The site on this exonuclease domain-containing protein posed a problem of mixed chemistry. Acidic, basic and nonpolar side chains lay close together across its helices, strands and loops, and a binder had to fit among them while compensating for the water it displaced.

The target sequence was: MIQPVFIDFEASSLSPVSWPIEAGLAWLDERKVVVESRLIRPRPEWPEDDWNPASEEVHGISRSDLDDAATADDVASWLWETVAGRQLVSDAPEFDQRWLDRLLDRSGPQIDDFDRVVWQAFSDCGEVKAGRLHRVYEKRMNRPIRHRAGDDAACLCHAWLAGVGK

The starting design was an 88-residue minibinder: MTENTRRYRRKYNRFAEELEKLIKAYNEVEPGTDEFILVVVALYQLARAVQRAIEEILAIGFEDEEMERIHEELEALFDIAVSLIKAA

The two are predicted to dock like this:
Amino acid sequence: MIQPVFIDFEASSLSPVSWPIEAGLAWLDERKVVVESRLIRPRPEWPEDDWNPASEEVHGISRSDLDDAATADDVASWLWETVAGRQLVSDAPEFDQRWLDRLLDRSGPQIDDFDRVVWQAFSDCGEVKAGRLHRVYEKRMNRPIRHRAGDDAACLCHAWLAGVGK
Amino acid sequence: MTENTRRYRRKYNRFAEELEKLIKAYNEVEPGTDEFILVVVALYQLARAVQRAIEEILAIGFEDEEMERIHEELEALFDIAVSLIKAA
């Protein structure tokens, strides 16, 4: 069975030039959700003036919190090793893909859309497993969004687990 | 009216049209069928897309009075979608 890794980022803003400030990964180990996350020390070439106070109010990470964070290169290495060639999945892949590529300083592996992945996983010969999809989306609605990358990735993983079942 | 306000007005219009279609299906499809469950799944997907738009507006901030109105209308769409889900 495919073992997806759910990924989420927090970023400096929602602008086209935004850069990642936190990466979160979550996956299943048997039936246990495992979560790892890292704050990211910005690369020097990332535009400092893109830091948006409105986004900061959402995620709660201060700009100075990043000064002591792991370097972008160290976070990139951690991400590569942790993902270990598994499928990356996000609920906002167009945003997360941009931030992944900036973190890696190159085109990263394709991040697949959460909705597409769950619909594909819970279809058999074109027959959609409606009960499994219902459990996925019911779980998504029941988990609050925390606006921290690890917690938000974990929410996707818990919804996936609900669809997978026993 | 700012460019963000125009963008979110278009998003609202698209969400409202989709909700109208789902309400029609919700009322026409027999409860307890897989077809009805899939209508409810689509309502969950819409509610989540609306919630995301609400969060984006809050992260941008209310740039003008129209953006604040769009936010209120999105909240109303969200409430309708959730009420249908709960009634199912």
């Amino acid at each position: 069975m495919i073992q997806p890794v759910f990924i989420d980022f927090e970023a400096s803003s929602l602008s086209p030039v935004s850069w990642p400030i936190e990466a979160g990964l979550a996956w299943l180990d048997e039936r246990k959700v495992v979560v790892e996350s890292r704050l990211i020390r910005p690369r020097p070439e990332w535009p400092e003036d893109d830091w948006n106070p409105a986004s900061e109010e959402v995620h709660g990470i201060s700009r100075s919190d990043l000064d002591d964070a792991a370097t972008a290169d160290d976070v990139a290495s951690w991400l590569w090793e942790t993902v270990a060639g598994r499928q990356l999945v996000s609920d906002a892949p167009e945003f997360d893909q941009r931030w992944l590529d900036r973190l890696l300083d190159r085109s990263g592996p394709q991040i697949d859309d959460f909705d597409r992945v769950v619909w594909q996983a819970f279809s058999d010969c074109g027959e959609v497993k409606a009960g499994r999809l219902h459990r996925v989306y019911e779980k998504r609605m029941n988990r609050p969004i925390r606006h921290r990358a690890g917690d938000d990735a974990a929410c996707l993983c818990h919804a996936w687990l609900a669809g997978v079942g026993k | 009216m700012t460019e963000n306000t125009r963008r979110y007005r278009r998003k609202y219009n698209r969400f409202a049209e989709e909700l109208e279609k789902l309400i029609k299906a919700y009322n026409e499809v027999e409860p307890g069928t897989d077809e009805f469950i899939l209508v409810v799944v689509a309502l969950y997907q819409l509610a989540r897309a609306v919630q995301r738009a609400i969060e984006e507006i809050l992260a941008i901030g209310f740039e003008d009075e129209e953006m604040e109105r769009i936010h209120e209308e999105l909240e109303a769409l969200f409430d309708i979608a959730v009420s249908l889900i709960k009634a199912a």

All structures and outcomes described here were computed, and none was measured experimentally.

In the starting model, the binder met the target through its second helix. Binder residues D34, I37, L38, V41, Y44 and Q45 lay against a helical surface that included the target's W119, A130, H134, Y137 and M141. Farther along, binder R48 and R52 reached target D91, while binder E56 and A59 rested on target L14. Each variant was made from the best design so far and compared with it.

The substitution Q51W, in the second helix, ranked far worse than the starting design. The glutamine had made no persistent contact with the target, and the tryptophan could not be placed with confidence. The large indole ring may have been difficult to accommodate, but the contacts offered no firm explanation. Q51 was retained.

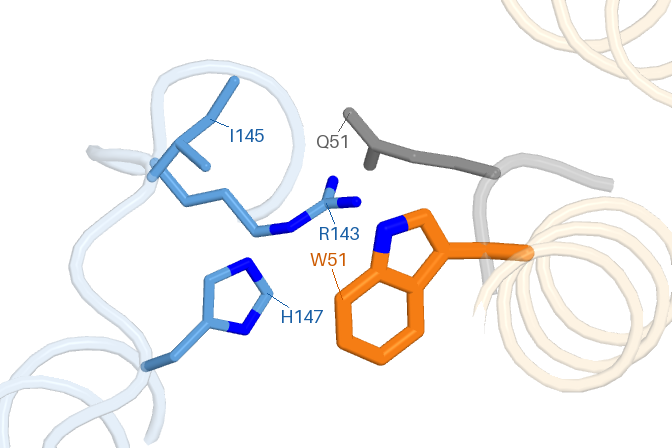
Q51W is shown near target R143, I145 and H147, with the old side chain in gray, the new one in orange and the target's residues in blue. In every panel, a dashed line is a polar contact in that particular model; the text counts only contacts that most of the models share.

E55K, one helical turn farther along, ranked far better. Whereas the glutamate had only grazed target I145, the lysine formed salt bridges with target E10 and D152 and lay against target V58 and H147. The charge reversal probably helped by presenting a cation to an acidic patch that would repel a carboxylate. Elsewhere, binder R52 gained a salt bridge with target D91, binder A59 gained a backbone hydrogen bond with target S55, and the hydrogen bond from binder Q45 moved from target Y137 to W119. This variant became the best design so far.

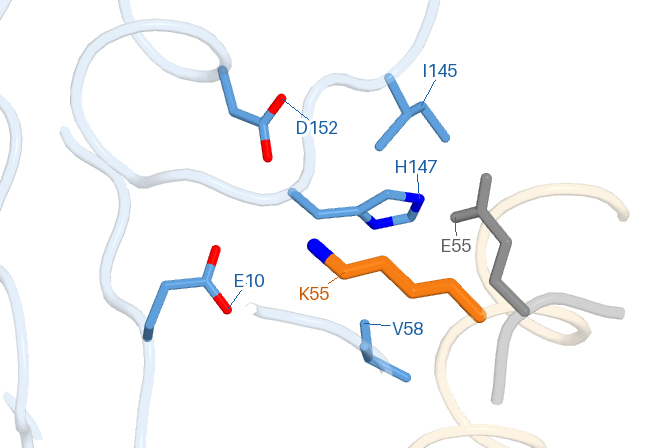
E55K is shown with target E10, V58, I145, H147 and D152.

Adding A59M, near the end of the same helix, gave a design that ranked better. The methionine preserved the alanine's contacts with target L14 and S55 and its backbone hydrogen bonds with target N52 and S55, and it also reached target V58. The longer, flexible side chain presumably covered nonpolar surface that a methyl group could not. The salt bridge between binder R52 and target D91 was lost, but A59M was carried forward with E55K.

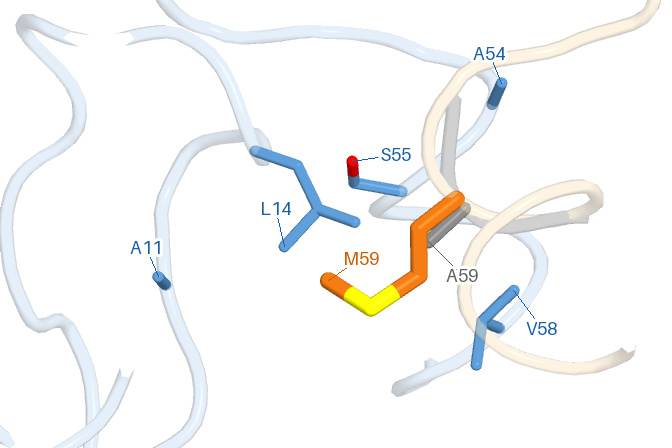
A59M is shown among target A11, L14, A54, S55 and V58.

With Q45F, in the middle of the second helix, the design ranked far worse. The glutamine had rested against target Y137, and the phenylalanine touched target D115 and W119 as well. Broader contact was thus no guarantee of improvement. A plausible reason was that the ring screened the carboxylate of target D115 from water without offering it a polar partner. The substitution was discarded.

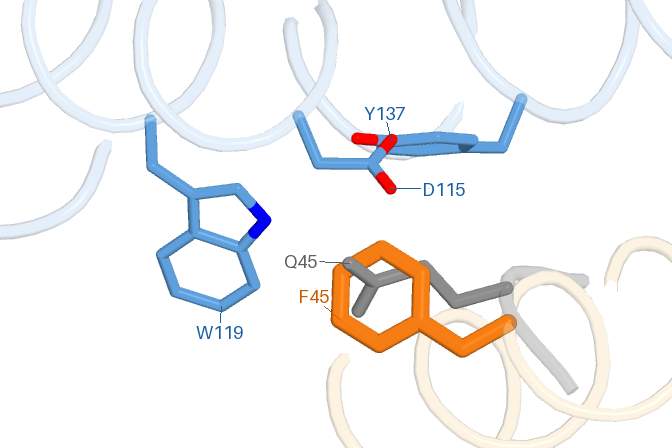
Q45F is shown beside target D115, W119 and Y137.

I85M, in the third helix, left the ranking about the same. The isoleucine had sat against target M141, which the methionine only brushed, while binder F78 came into contact with that residue. One nonpolar contact may simply have replaced another, and I85 was kept.

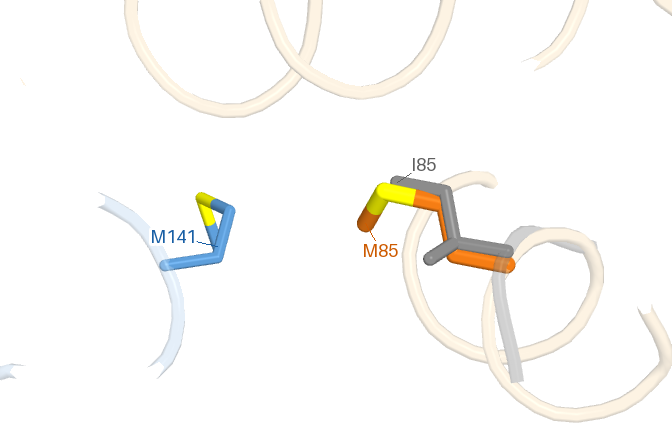
I85M is shown next to target M141.

The variant carrying R48F, in the central part of the second helix, ranked better. Although the arginine had formed a salt bridge with target D91 in the starting model, by this stage it lay against target R140, a residue of the same charge, without that compensation. The phenylalanine nestled against target Y137, R140 and M141. The gain probably came from relieving repulsion and filling the space with a nonpolar group. E55K/A59M/R48F became the best design so far.

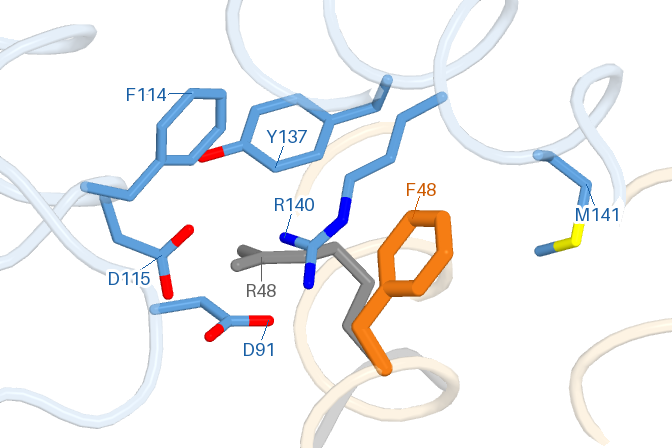
R48F is shown with surrounding target residues, including D91, Y137, R140 and M141.

I37L, early in the second helix, made no appreciable difference to the ranking. Both isomers contacted target A130 and H134, and binder V40 gained a contact with target H134 in the variant. This surface appeared indifferent to where the side chain branched, and the isoleucine stayed.

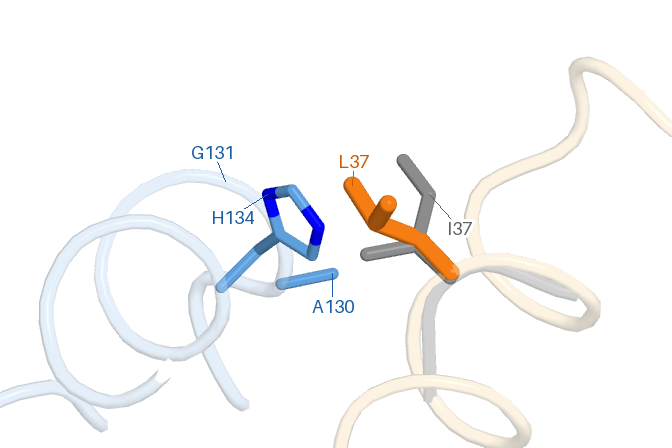
I37L is shown against target A130, G131 and H134.

L58I, toward the far end of that helix, also ranked about the same and was not adopted. The leucine had only skimmed target A54, S55 and V58, and the isoleucine remained in marginal contact with A54 and V58. The salt bridge between binder K55 and target E10 was absent from this model, suggesting that the lysine's benefit did not rest on that exact pairing alone.

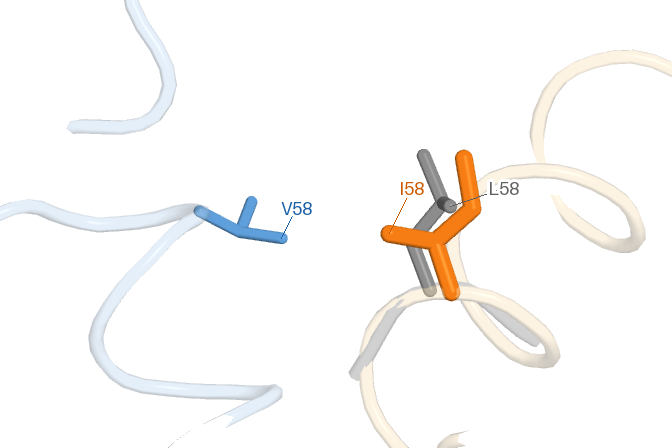
L58I is shown near target V58.

F48K ranked far worse than the best design so far. The lysine still touched target R140 and M141, but it lost the phenylalanine's contact with target Y137 and returned a positive charge to the vicinity of target R140. Binder Q45 also lost its hydrogen bond to target Y137, and binder L38 parted from target V128. New contacts, including a salt bridge from binder K55 to target D152, evidently did not compensate. The result supported the inference that a cation was poorly suited to this position, and F48 remained.

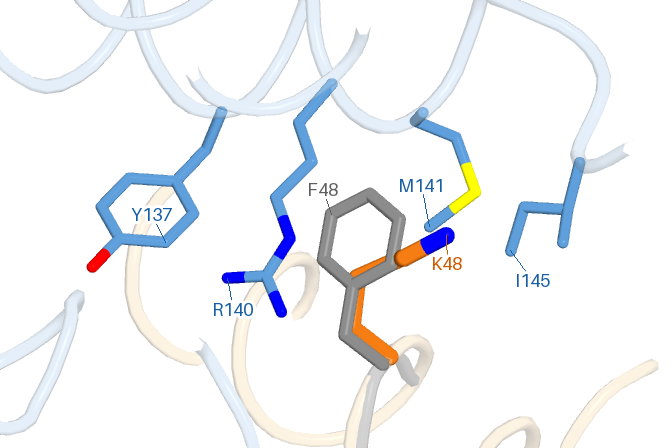
F48K is shown with target Y137, R140, M141 and I145.

Q45F, now made in the design containing F48, ranked worse. Here the glutamine had both leaned on target Y137 and hydrogen-bonded to it, whereas the phenylalanine contacted only target D115. Loss of the hydrogen bond may have contributed, but it could not account for the earlier Q45F result, where that bond was already absent. The feature common to both was a nonpolar ring against the target's aspartate. Q45 was again retained.

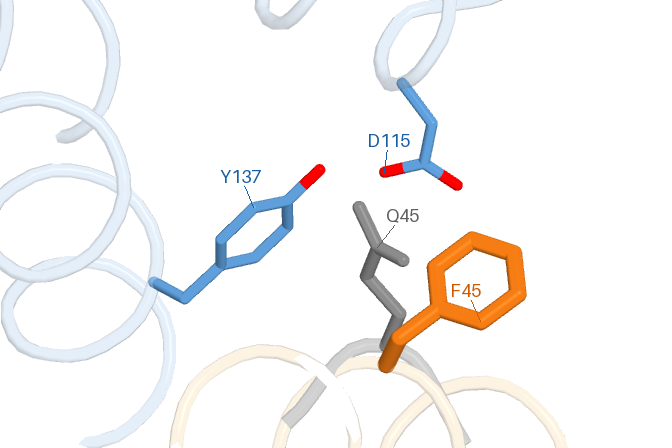
Q45F is shown with target D115 and Y137.

F48L ranked roughly level with the best design so far. Leucine reproduced the phenylalanine's contacts with target Y137, R140 and M141, while binder R52 regained its salt bridge with target D91 and binder L38 lost contact with target V128. Taken with the arginine and lysine results, this implied that the position called for an uncharged, hydrophobic side chain that did not have to be aromatic. The phenylalanine was kept.

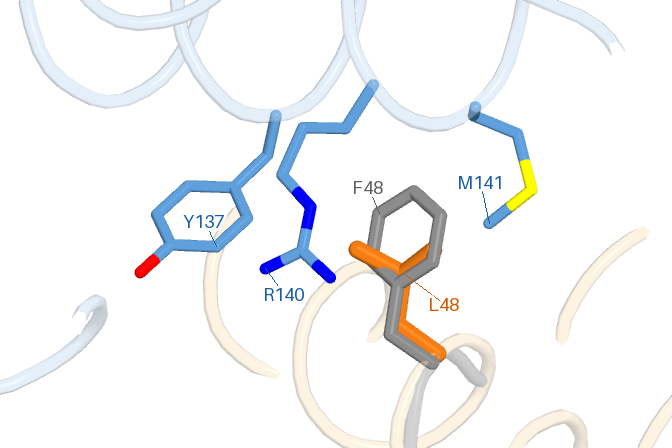
F48L is shown among target Y137, R140 and M141.

The ranking was essentially unchanged by D34E, at the start of the second helix. The aspartate had rested on target A130, and the longer glutamate made only glancing contact with it. Neither acid formed a salt bridge with the target, which may explain why the extra reach brought nothing. The substitution was not carried forward.

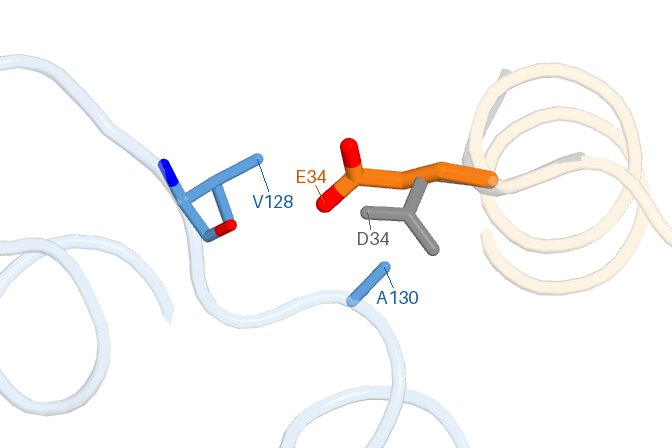
D34E is shown near target V128 and A130.

L58A likewise ranked about the same. The leucine's faint contacts with target A54, S55 and V58 gave way to faint ones with A54 and V58. Since most of the side chain could be removed without evident cost, binder position 58 seemed peripheral to the interface. The leucine was left in place.

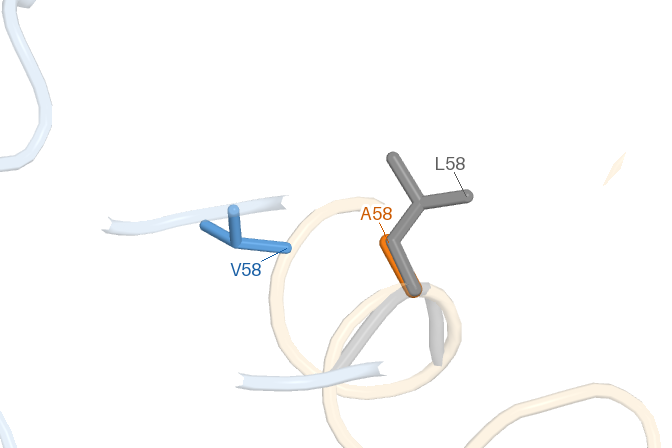
L58A is shown beside target V58.

D34I ranked neither clearly better nor clearly worse. The isoleucine scarcely reached target A130, on which the aspartate had rested, and contacts were lost between binder I37 and target H134 and between binder L38 and target V128. Together with D34E, this suggested that neither charge nor exact shape mattered much at this edge of the site. D34 was retained.

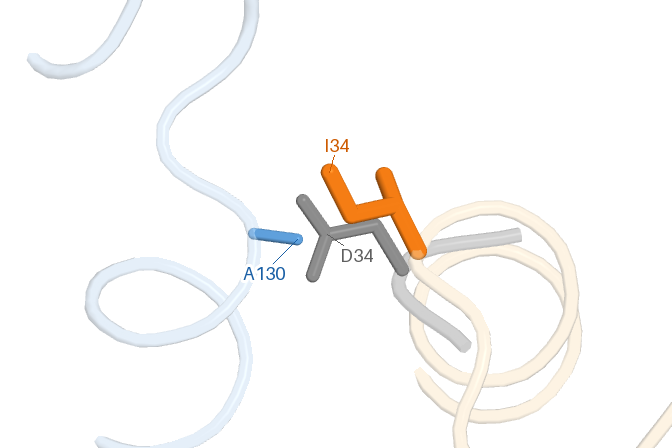
D34I is shown next to target A130.

R52F, one turn beyond binder F48, produced no real change in rank. The arginine had hydrogen-bonded to the backbone of target D91 and touched target A92, but it also lay near the positive charge of target R140. The phenylalanine instead settled against target A92 and F95. Added nonpolar contact and relief of repulsion may have roughly offset the lost hydrogen bond, and R52 was kept.

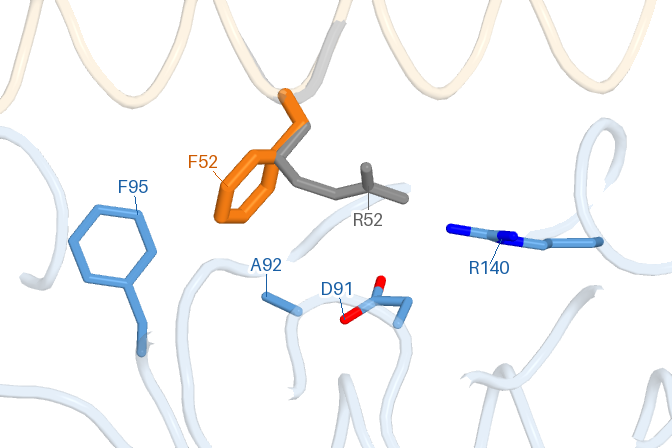
R52F is shown with target D91, A92, F95 and R140.

The best design overall was therefore R48F/E55K/A59M, which ranked far better than the starting design and had a confidently predicted interface. Its sequence was: MTENTRRYRRKYNRFAEELEKLIKAYNEVEPGTDEFILVVVALYQLAFAVQRAIKEILMIGFEDEEMERIHEELEALFDIAVSLIKAA

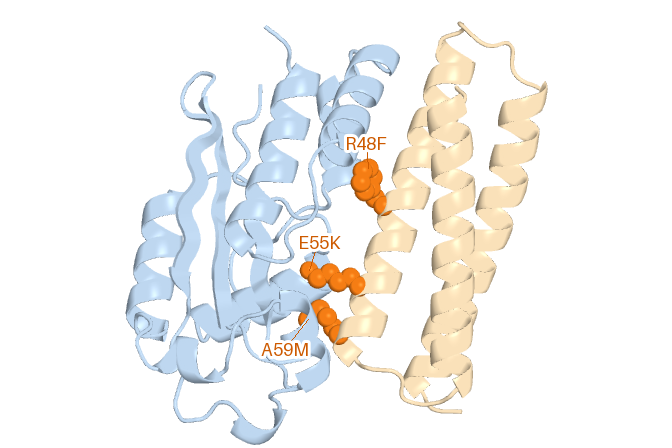
The final complex is shown with the target in pale blue, the binder in pale orange and the side chains changed by R48F/E55K/A59M as orange spheres.

Taken together, the predictions favored a single helix whose chemistry followed that of the target along its length. At binder position 55 they favored a positive side chain facing the acidic patch of target E10 and D152, although only the salt bridge to E10 appeared in the final model. Binder position 48 needed a hydrophobic residue, phenylalanine or leucine, against target Y137, R140 and M141. At binder position 59, a methionine spanning target L14 and V58 was preferred to alanine, and at position 45 a polar glutamine beside target Y137 was preferred to phenylalanine. Binder L38, V41 and Y44 supplied further packing on the target's helices, though their importance was not tested by substitution, while binder positions 34, 37, 52, 58 and 85 tolerated the changes tried. The features to avoid for predicted binding were a negative charge at binder position 55, a positive charge at 48, a phenylalanine at 45 and, for less certain reasons, a tryptophan at 51.